# Reshaping a minibinder against a putative thioesterase domain

The target comes from a Pseudomonadota protein with a putative thioesterase domain: MNDGGRYDDDQRWLQSVLTGSIPLARAMALQVVQLDECGVALSLPLPPNINDKGTAFGGSLASALILAGWSLPRLLLHRAGIAANLVIGHCELRFLLPVDGDFEVRCHWPNAAVADGFVRKLEASDRAGMTLQPEAVFRGQVAATLSAKYAALRS

The starting binder has 91 residues: GDGEKTYTLTTRFPYESKKNPKITIRVEITLEFPAKDDKEKQEIVDKVNSIVEKAKKLDLDAELFLVLLAALLNGIFNNKGLSIKMEQSIS

Structure prediction before any mutation:
Amino acid sequence: MNDGGRYDDDQRWLQSVLTGSIPLARAMALQVVQLDECGVALSLPLPPNINDKGTAFGGSLASALILAGWSLPRLLLHRAGIAANLVIGHCELRFLLPVDGDFEVRCHWPNAAVADGFVRKLEASDRAGMTLQPEAVFRGQVAATLSAKYAALRS
Amino acid sequence: GDGEKTYTLTTRFPYESKKNPKITIRVEITLEFPAKDDKEKQEIVDKVNSIVEKAKKLDLDAELFLVLLAALLNGIFNNKGLSIKMEQSIS
């Protein structure tokens, strides 16, 4: 275990925001299982997210992908103490393979220059954007993808 | 196999929420699906179009509209062959 005291606090904070402030995340039984220098990973059990065909409900996959991508700019705003709303400016959601068990949704940080630039631009102006590509992973395979530009708009 | 072919439906439409009337969302849905003849293909196309029209009437913001489309359309062919693109513009 690295000395990830800041990331341990950030992970607890993110979990509390997701399941404390977003009832859909509670209903999906979504858990933050990783938050570190690589990015974020959310785990979802199949049973509360199952459709009538025994696979993962498309709405749960979409919501989890959106939230995984959302988590990273939201954490940057939290660390910087910036009040801003996050919205999606454009996106593409793709479904690739069926999911018939528990799954994870993961989103990598963009490179450090992009992440630092996001905060700096938002401090200098009233908006900034960050494009992210979260993926839903099941049994080592990418089952669904989202490419989304998250826009922060200062309040 | 015999008679069954893979079809691609691509549909594009604007969407506006009354909550944000100056923002137009352009939506593109691509669905790949098998059908054995043009009649079955048309039935699937009609079903997709009906779902889209019902979803548009709910006046959801962009993120919830995406989630609803994913929920309603993804189940048609068992979690594959569906792509949904959305792009916001301000008028």
């Amino acid at each position: 275990m690295n000395d990830g005291g800041r990331y341990d606090d950030d992970q607890r904070w993110l979990q509390s925001v997701l399941t404390g402030s977003i009832p859909l995340a509670r209903a999906m039984a979504l858990q933050v299982v990783q938050l570190d220098e690589c990015g974020v990973a959310l785990s979802l059990p199949l049973p509360p997210n199952i459709n009538d065909k025994g696979t993962a409900f498309g709405g749960s996959l979409a919501s989890a992908l959106i939230l995984a991508g959302w988590s990273l700019p939201r954490l940057l705003l939290h660390r910087a103490g910036i009040a801003a709303n996050l919205v999606i400016g454009h996106c593409e959601l793709r479904f690739l393979l069926p999911v018939d068990g528990d799954f994870e949704v993961r989103c990598h940080w963009p490179n450090a220059a992009v992440a630092d630039g996001f905060v700096r631009k938002l401090e200098a102006s009233d908006r900034a954007g960050m494009t992210l590509q979260p993926e839903a992973v099941f049994r080592g395979q990418v089952a669904a993808t989202l490419s989304a530009k998250y826009a922060a708009l200062r309040s | 196999g015999d008679g069954e072919k893979t079809y691609t439906l691509t549909t594009r439409f604007p969407y506006e929420s009354k909550k944000n009337p100056k923002i137009t969302i352009r939506v593109e849905i691509t669905l790949e699906f098998p059908a054995k003849d043009d009649k079955e293909k048309q039935e699937i196309v009609d079903k997709v179009n009906s779902i889209v029209e019902k979803a548009k009437k709910l006046d959801l913001d962009a993120e919830l509209f995406l989630v609803l489309l994913a929920a309603l359309l993804n189940g048609i062919f068992n979690n594959k062959g569906l792509s949904i693109k959305m792009e916001q513009s301000i008028s």

The site includes a target helix bearing G58 to I66, a strand from I88 to F95, and loop residues around K53, F57 and P98. The binder lays its second helix across this surface and pairs its third strand with the target's strand. Nothing here was measured: structures and outcomes alike are computed. All substitutions are in the binder, and each trial is built on and compared with the best design so far.

## The helix and the paired strand

Trial 1 makes V67Y/K80W. V67 rests on target G59, while K80 grazes target F95, L96 and L97. The pair ranks lower. Y67 reaches target L24, A62, S63 and I66, and W80 only brushes F95, but binder E63, L66 and N79 each lose a contact. The tyrosine may gain its reach at its neighbors' expense, though the tryptophan could share the blame.

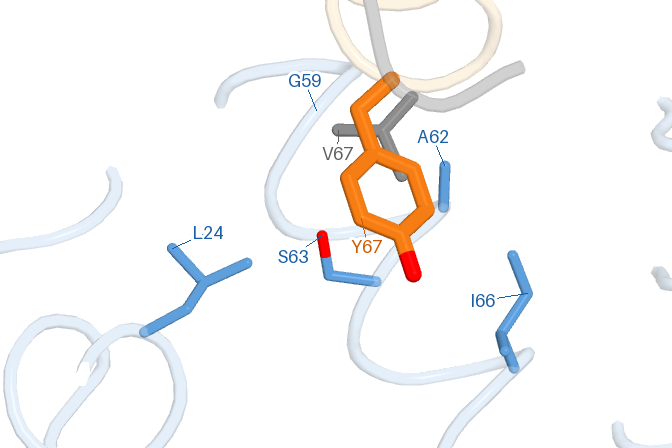
V67Y beside target L24, G59, A62, S63 and I66, with the old side chain gray, the new one orange and target residues blue. Here and below, any dashes link polar atoms that lie close in one sampled model; a bond that most other predictions lack is treated as absent in the text.

Trial 2 introduces A62K where the alanine has no lasting target contact. Predicted affinity rises, and K62 is carried forward. It hydrogen-bonds to the backbone of target I88 and G89, while binder Q88 gives up its bonds there. Lysine's length and amino group probably suit these backbone carbonyls.

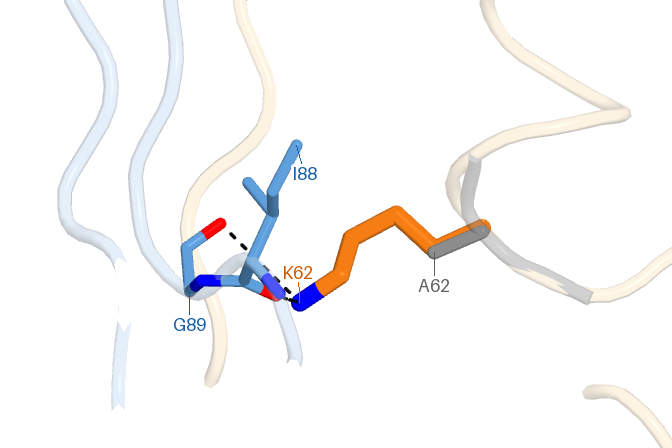
A62K with target I88 and G89.

Trial 3 combines Y15I/G81I. Y15 has no regular target partner, and G81 pairs backbone to backbone with target F95. The calculation strongly disfavors the variant and cannot place it reliably. A branched residue may disturb the start of the binder's strand, or losing the tyrosine may unsettle its fold.

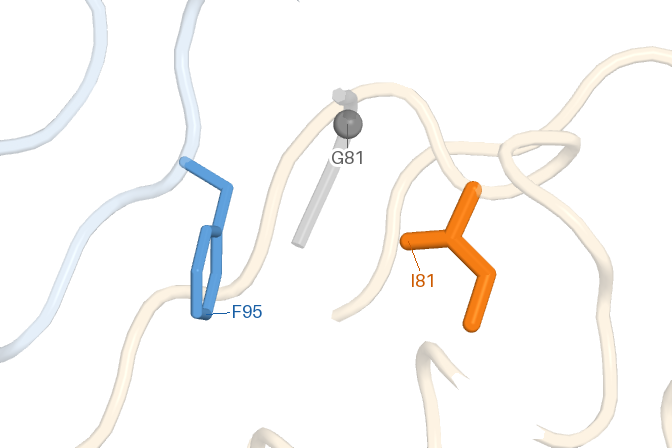
G81I near target F95, with the variant laid onto the earlier pose.

Trial 4 tests N74L, replacing an asparagine that lies against target G58 and F95. The ranking holds level, and N74 stays. Leucine touches the same residues, so added hydrophobicity seems to buy little.

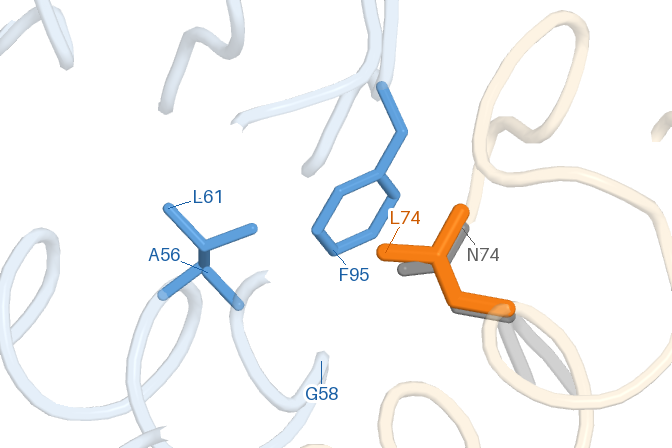
N74L among target A56, G58, L61 and F95.

Trial 5 joins N74L/G81I, changing both that asparagine and the glycine paired with target F95. Predicted affinity falls sharply. The binder shifts, I81 merely skims F95, and binder E63 and L66 leave target I88 and L93. A new salt bridge from binder E32 to target R94 does not compensate. Since N74L alone is neutral, G81I is the likely cause, perhaps because the strand pairing needs glycine's flexibility.

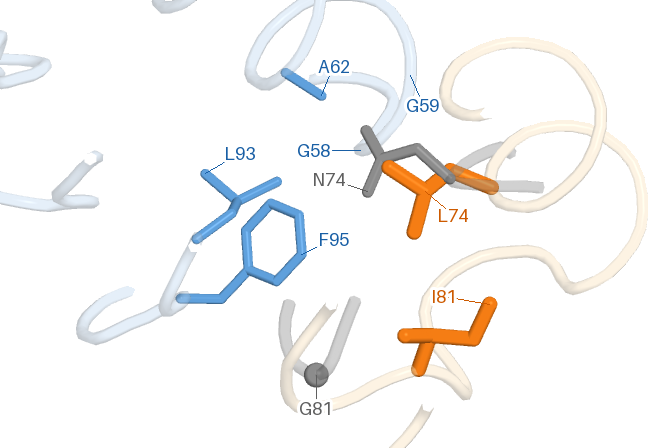
N74L/G81I near target G58, G59 and F95, with the old binder laid onto the new pose.

## Around target K53, F57 and E92

Trial 6 makes G75Y at a glycine whose backbone hydrogen-bonds to target K53. The modelled interface deteriorates. Tyrosine keeps that bond, leans on target N51, D52 and K53, and hydrogen-bonds to D52. However, binder L66 loses target L93 and binder N78 loses target T55, suggesting that the ring displaces useful contacts.

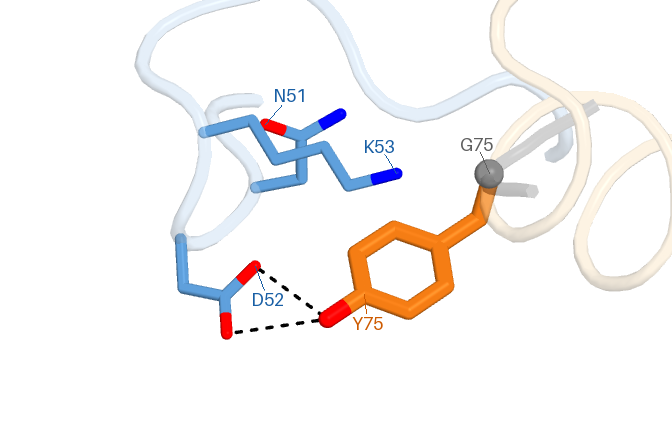
G75Y against target N51, D52 and K53.

Trial 7 pairs A71G/G75A. A71 touches target F57, and G75 has its backbone bond to target K53. The calculation shows no real preference, so neither is kept. G71 only grazes target F57, G58 and G59, and A75 preserves the bond. Small residues appear acceptable at both positions.

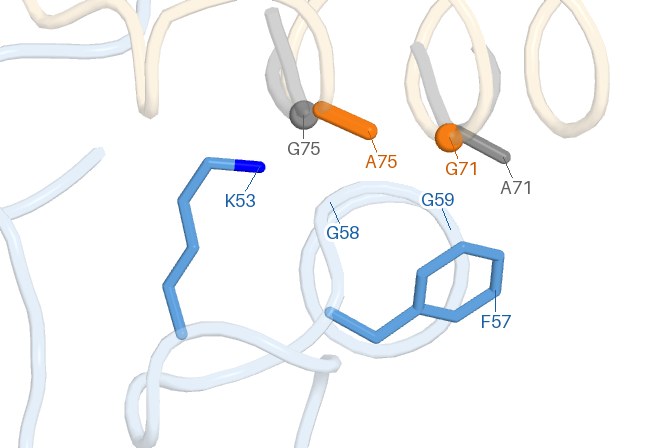
A71G/G75A with target K53, F57, G58 and G59.

Trial 8 makes A71G/S83T, altering the alanine on target F57 and a serine that hydrogen-bonds to target E92. This variant outperforms in silico, and both substitutions are retained. G71 again makes only light contact, while T83 nestles against target E92 and R94. Threonine favors strands and adds a methyl group, a plausible source of the gain, but it is not tested alone.

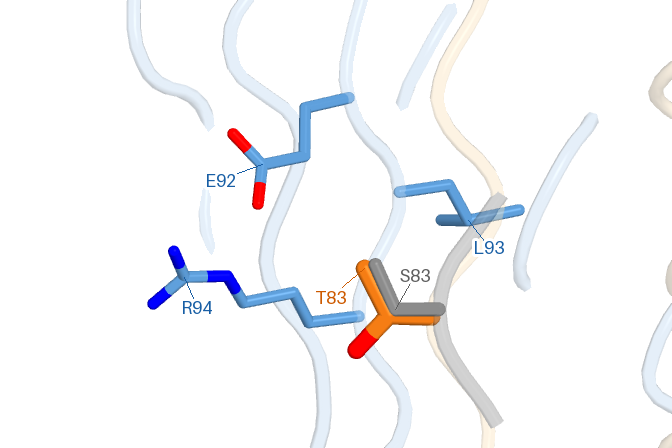
S83T beside target E92, L93 and R94.

## The helix face and the adjoining loop

Trial 9 brings L66A/K80R. L66 sits against target L93, and K80 against target L96. The design ranks much lower. A66 has no lasting contact, R80 only brushes target F95 and L96, and binder E63 loses its bond to target I88. Lost hydrophobic packing is a likely reason, although the arginine may contribute.

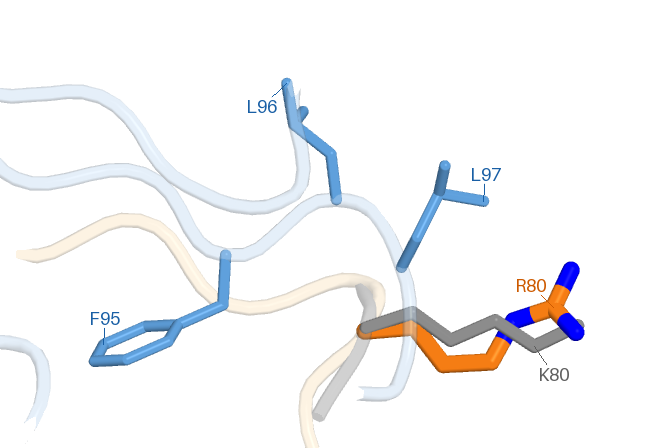
K80R near target F95, L96 and L97.

Trial 10 tries K56R/N74L. Binder K56 makes no consistent target contact, and N74 meets target G58 and F95. Predicted affinity is essentially unchanged, and neither is adopted. R56 finds no partner and L74 keeps the asparagine's, so there seems little to gain.

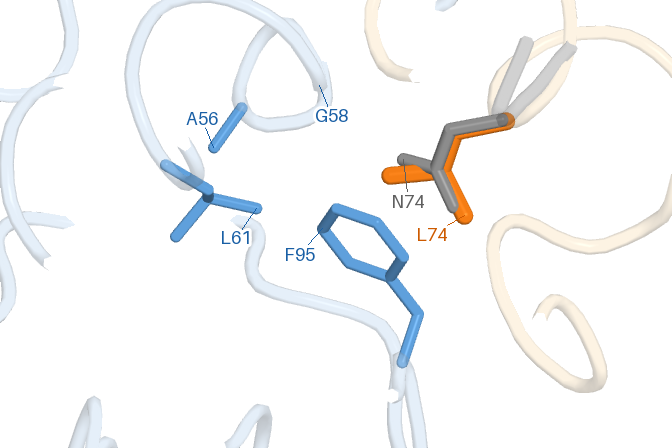
N74L with target A56, G58, L61 and F95.

Trial 11 combines L68K/G75A. L68 has no steady partner on the target, and G75 bonds through its backbone to target K53. The modelled interface improves, making this the best design so far. K68 remains without a steady contact and A75 just skims K53. Nearby, binder V67 gains target A62 and S63, and binder N74 trades target F95 for a bond to the G58 backbone. The helix may seat better, but neither new side chain's contacts explain the gain.

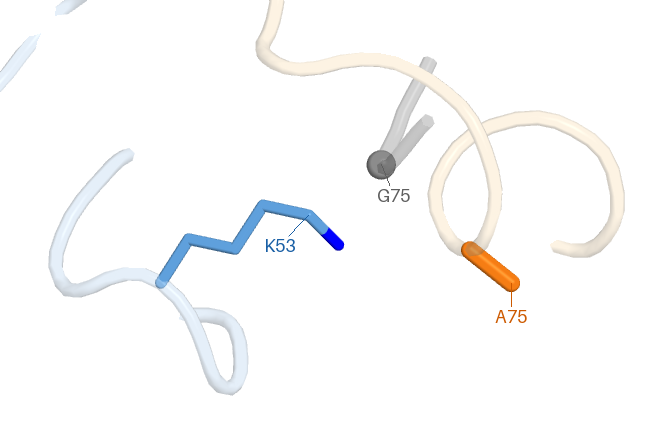
G75A next to target K53.

Trial 12 makes A75D at the alanine that skims target K53. The calculation disfavors it. D75 bonds to K53 through its backbone but sits close to target D52, and the two negative charges probably repel.

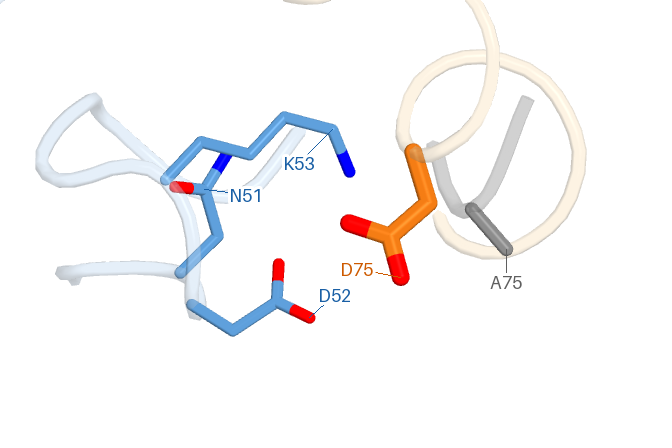
A75D beside target N51, D52 and K53.

Trial 13 tests G71L, where glycine lightly touches target F57, G58 and G59. Predicted affinity drops steeply. Leucine presses on F57, while binder K62 and L66 lose their packing against target I88 and L93. A spot that accepts glycine or alanine seems too tight for leucine, which may wedge the helix away.

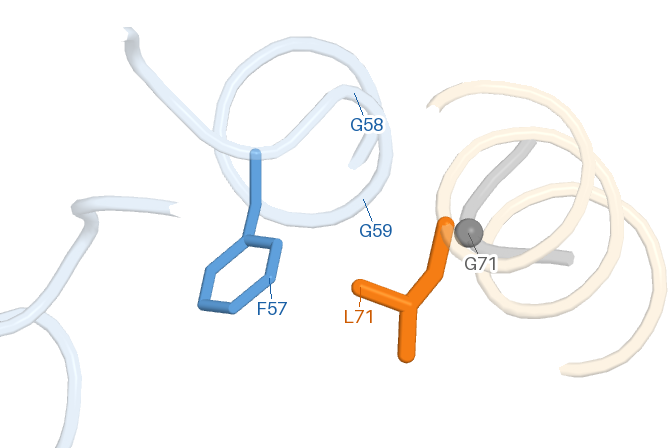
G71L facing target F57, G58 and G59.

## The strand edge and the flanking contacts

Trial 14 makes N74L/I84L. N74 now touches target F57 and hydrogen-bonds with target K53 and G58, while I84 pairs with the backbone of target L93. The variant underperforms badly in silico, with no dependable binding arrangement. Leucine suits strands less well than isoleucine, but N74's side chain may also matter more than before, so either substitution could be responsible.

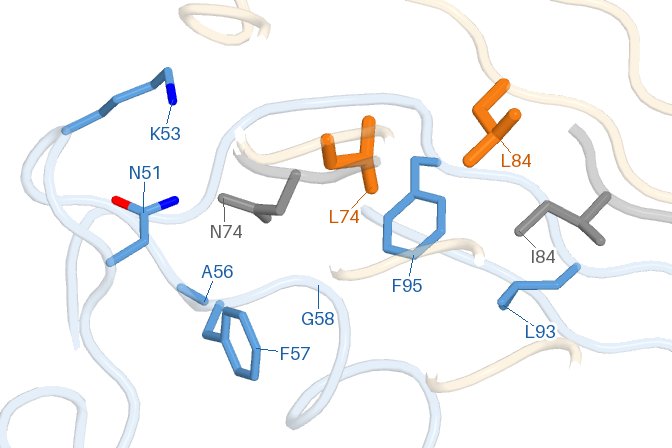
N74L/I84L near target K53, F57, G58 and L93, with the variant laid onto the earlier pose.

Trial 15 introduces L66D/E87Q. L66 contacts target L93, and E87 grazes target H90. This ranks far lower, and the complex cannot be modelled with confidence. Placing a charge against a hydrophobic patch is the likelier problem, though the substitutions are not separated.

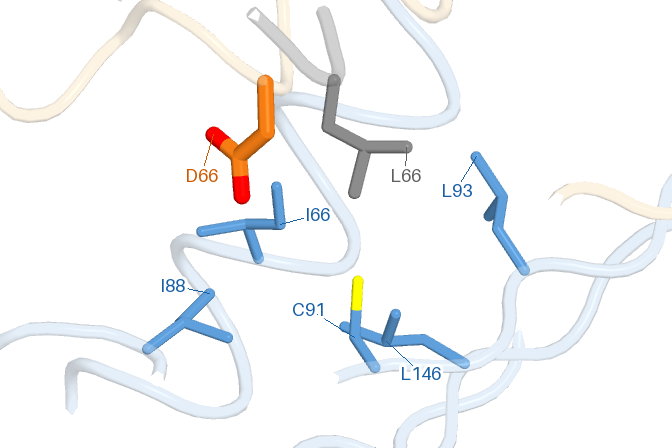
L66D among target I66, I88, C91, L93 and L146.

Trial 16 makes N78E, replacing a residue that touches target K53 and hydrogen-bonds to target T55. Predicted affinity falls. Glutamate still touches K53 but forms no salt bridge and loses the T55 bond, while binder K62, L66 and V67 shed contacts. The shorter, neutral amide probably fits this loop better.

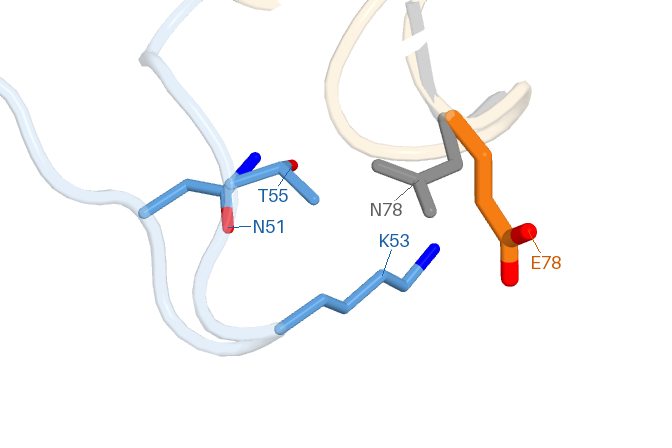
N78E with target N51, K53 and T55.

Trial 17 pairs L66Y/N79Q. L66 rests on target L93, while N79 bonds to the backbone of target A56 and touches target P98. The pair is disfavored by the calculation. Y66 adds target C91 and a bond to the L93 backbone, and Q79 adds a bond to target V99. Yet binder K62 and E63 lose contacts with target I88, so the larger side chains may pull the helix out of position.

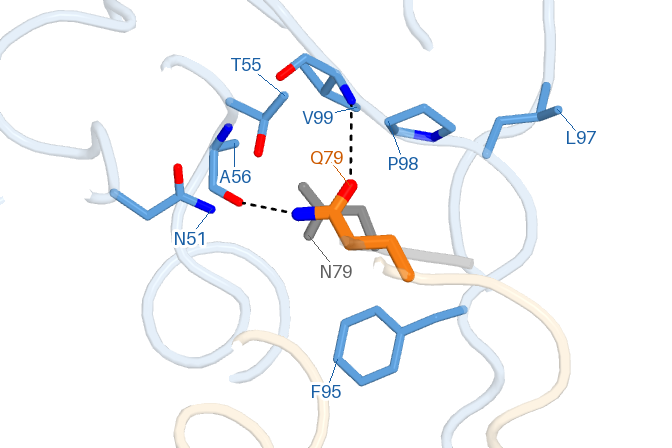
N79Q near target A56, P98 and V99.

Trial 18 makes K62H/L82M. K62 both touches and hydrogen-bonds to target I88, and L82 pairs with and leans on target F95. The modelled interface deteriorates. M82 preserves leucine's contacts, whereas H62 has no steady partner. Histidine's shorter reach is a plausible cause, consistent with the gain from A62K alone.

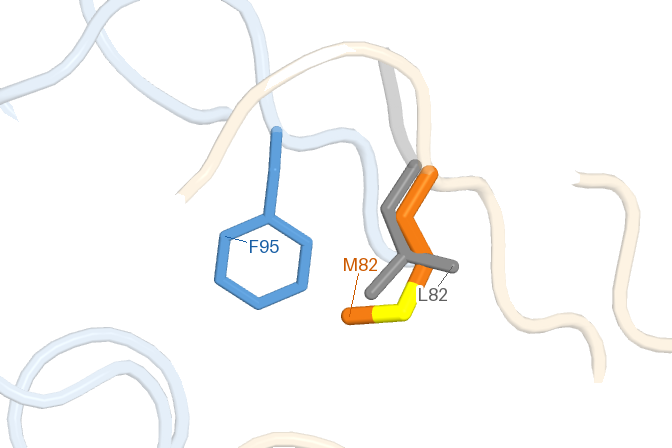
L82M against target F95.

## The assembled interface

The best design overall comes from trial 11 and carries A62K/L68K/A71G/G75A/S83T. It ranks far above the start, and its interface is predicted with confidence.

Its sequence is: GDGEKTYTLTTRFPYESKKNPKITIRVEITLEFPAKDDKEKQEIVDKVNSIVEKAKKLDLDKELFLVKLAGLLNAIFNNKGLTIKMEQSIS

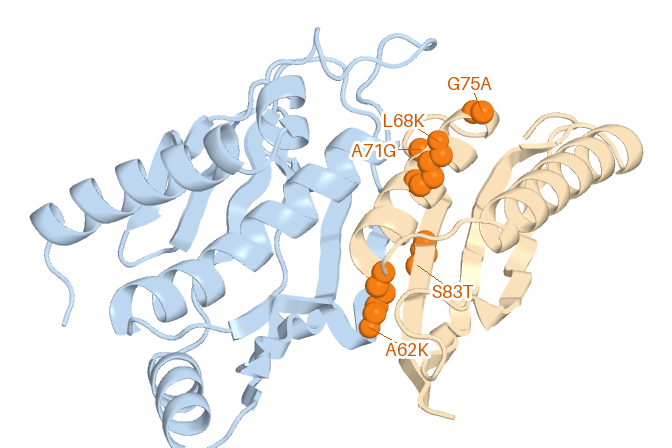
The final complex, with the target pale blue, the binder pale orange and side chains that differ from the start as orange spheres.

The predictions favor a binder strand that pairs through G81, L82, I84 and M86 with target F95, L93 and C91. They support glycine at binder position 81 and, less certainly, threonine at 83 beside target E92 and R94.

Along the binder helix, they favor lysine at 62, reaching the target I88 backbone alongside E63. Moderate hydrophobic residues appear to suit positions 66 and 67, although their replacements all come paired with other changes. Positions 71 and 75 do best with glycine or alanine. The favored design also keeps asparagines at 74, 78 and 79, which hydrogen-bond to the target from K53 to G58.

The calculations argue against bulk at binder positions 71, 75 and 81, against acidic residues at 75, 78 and probably 66, and against new contacts that cost the helix its hold on target I88 and L93.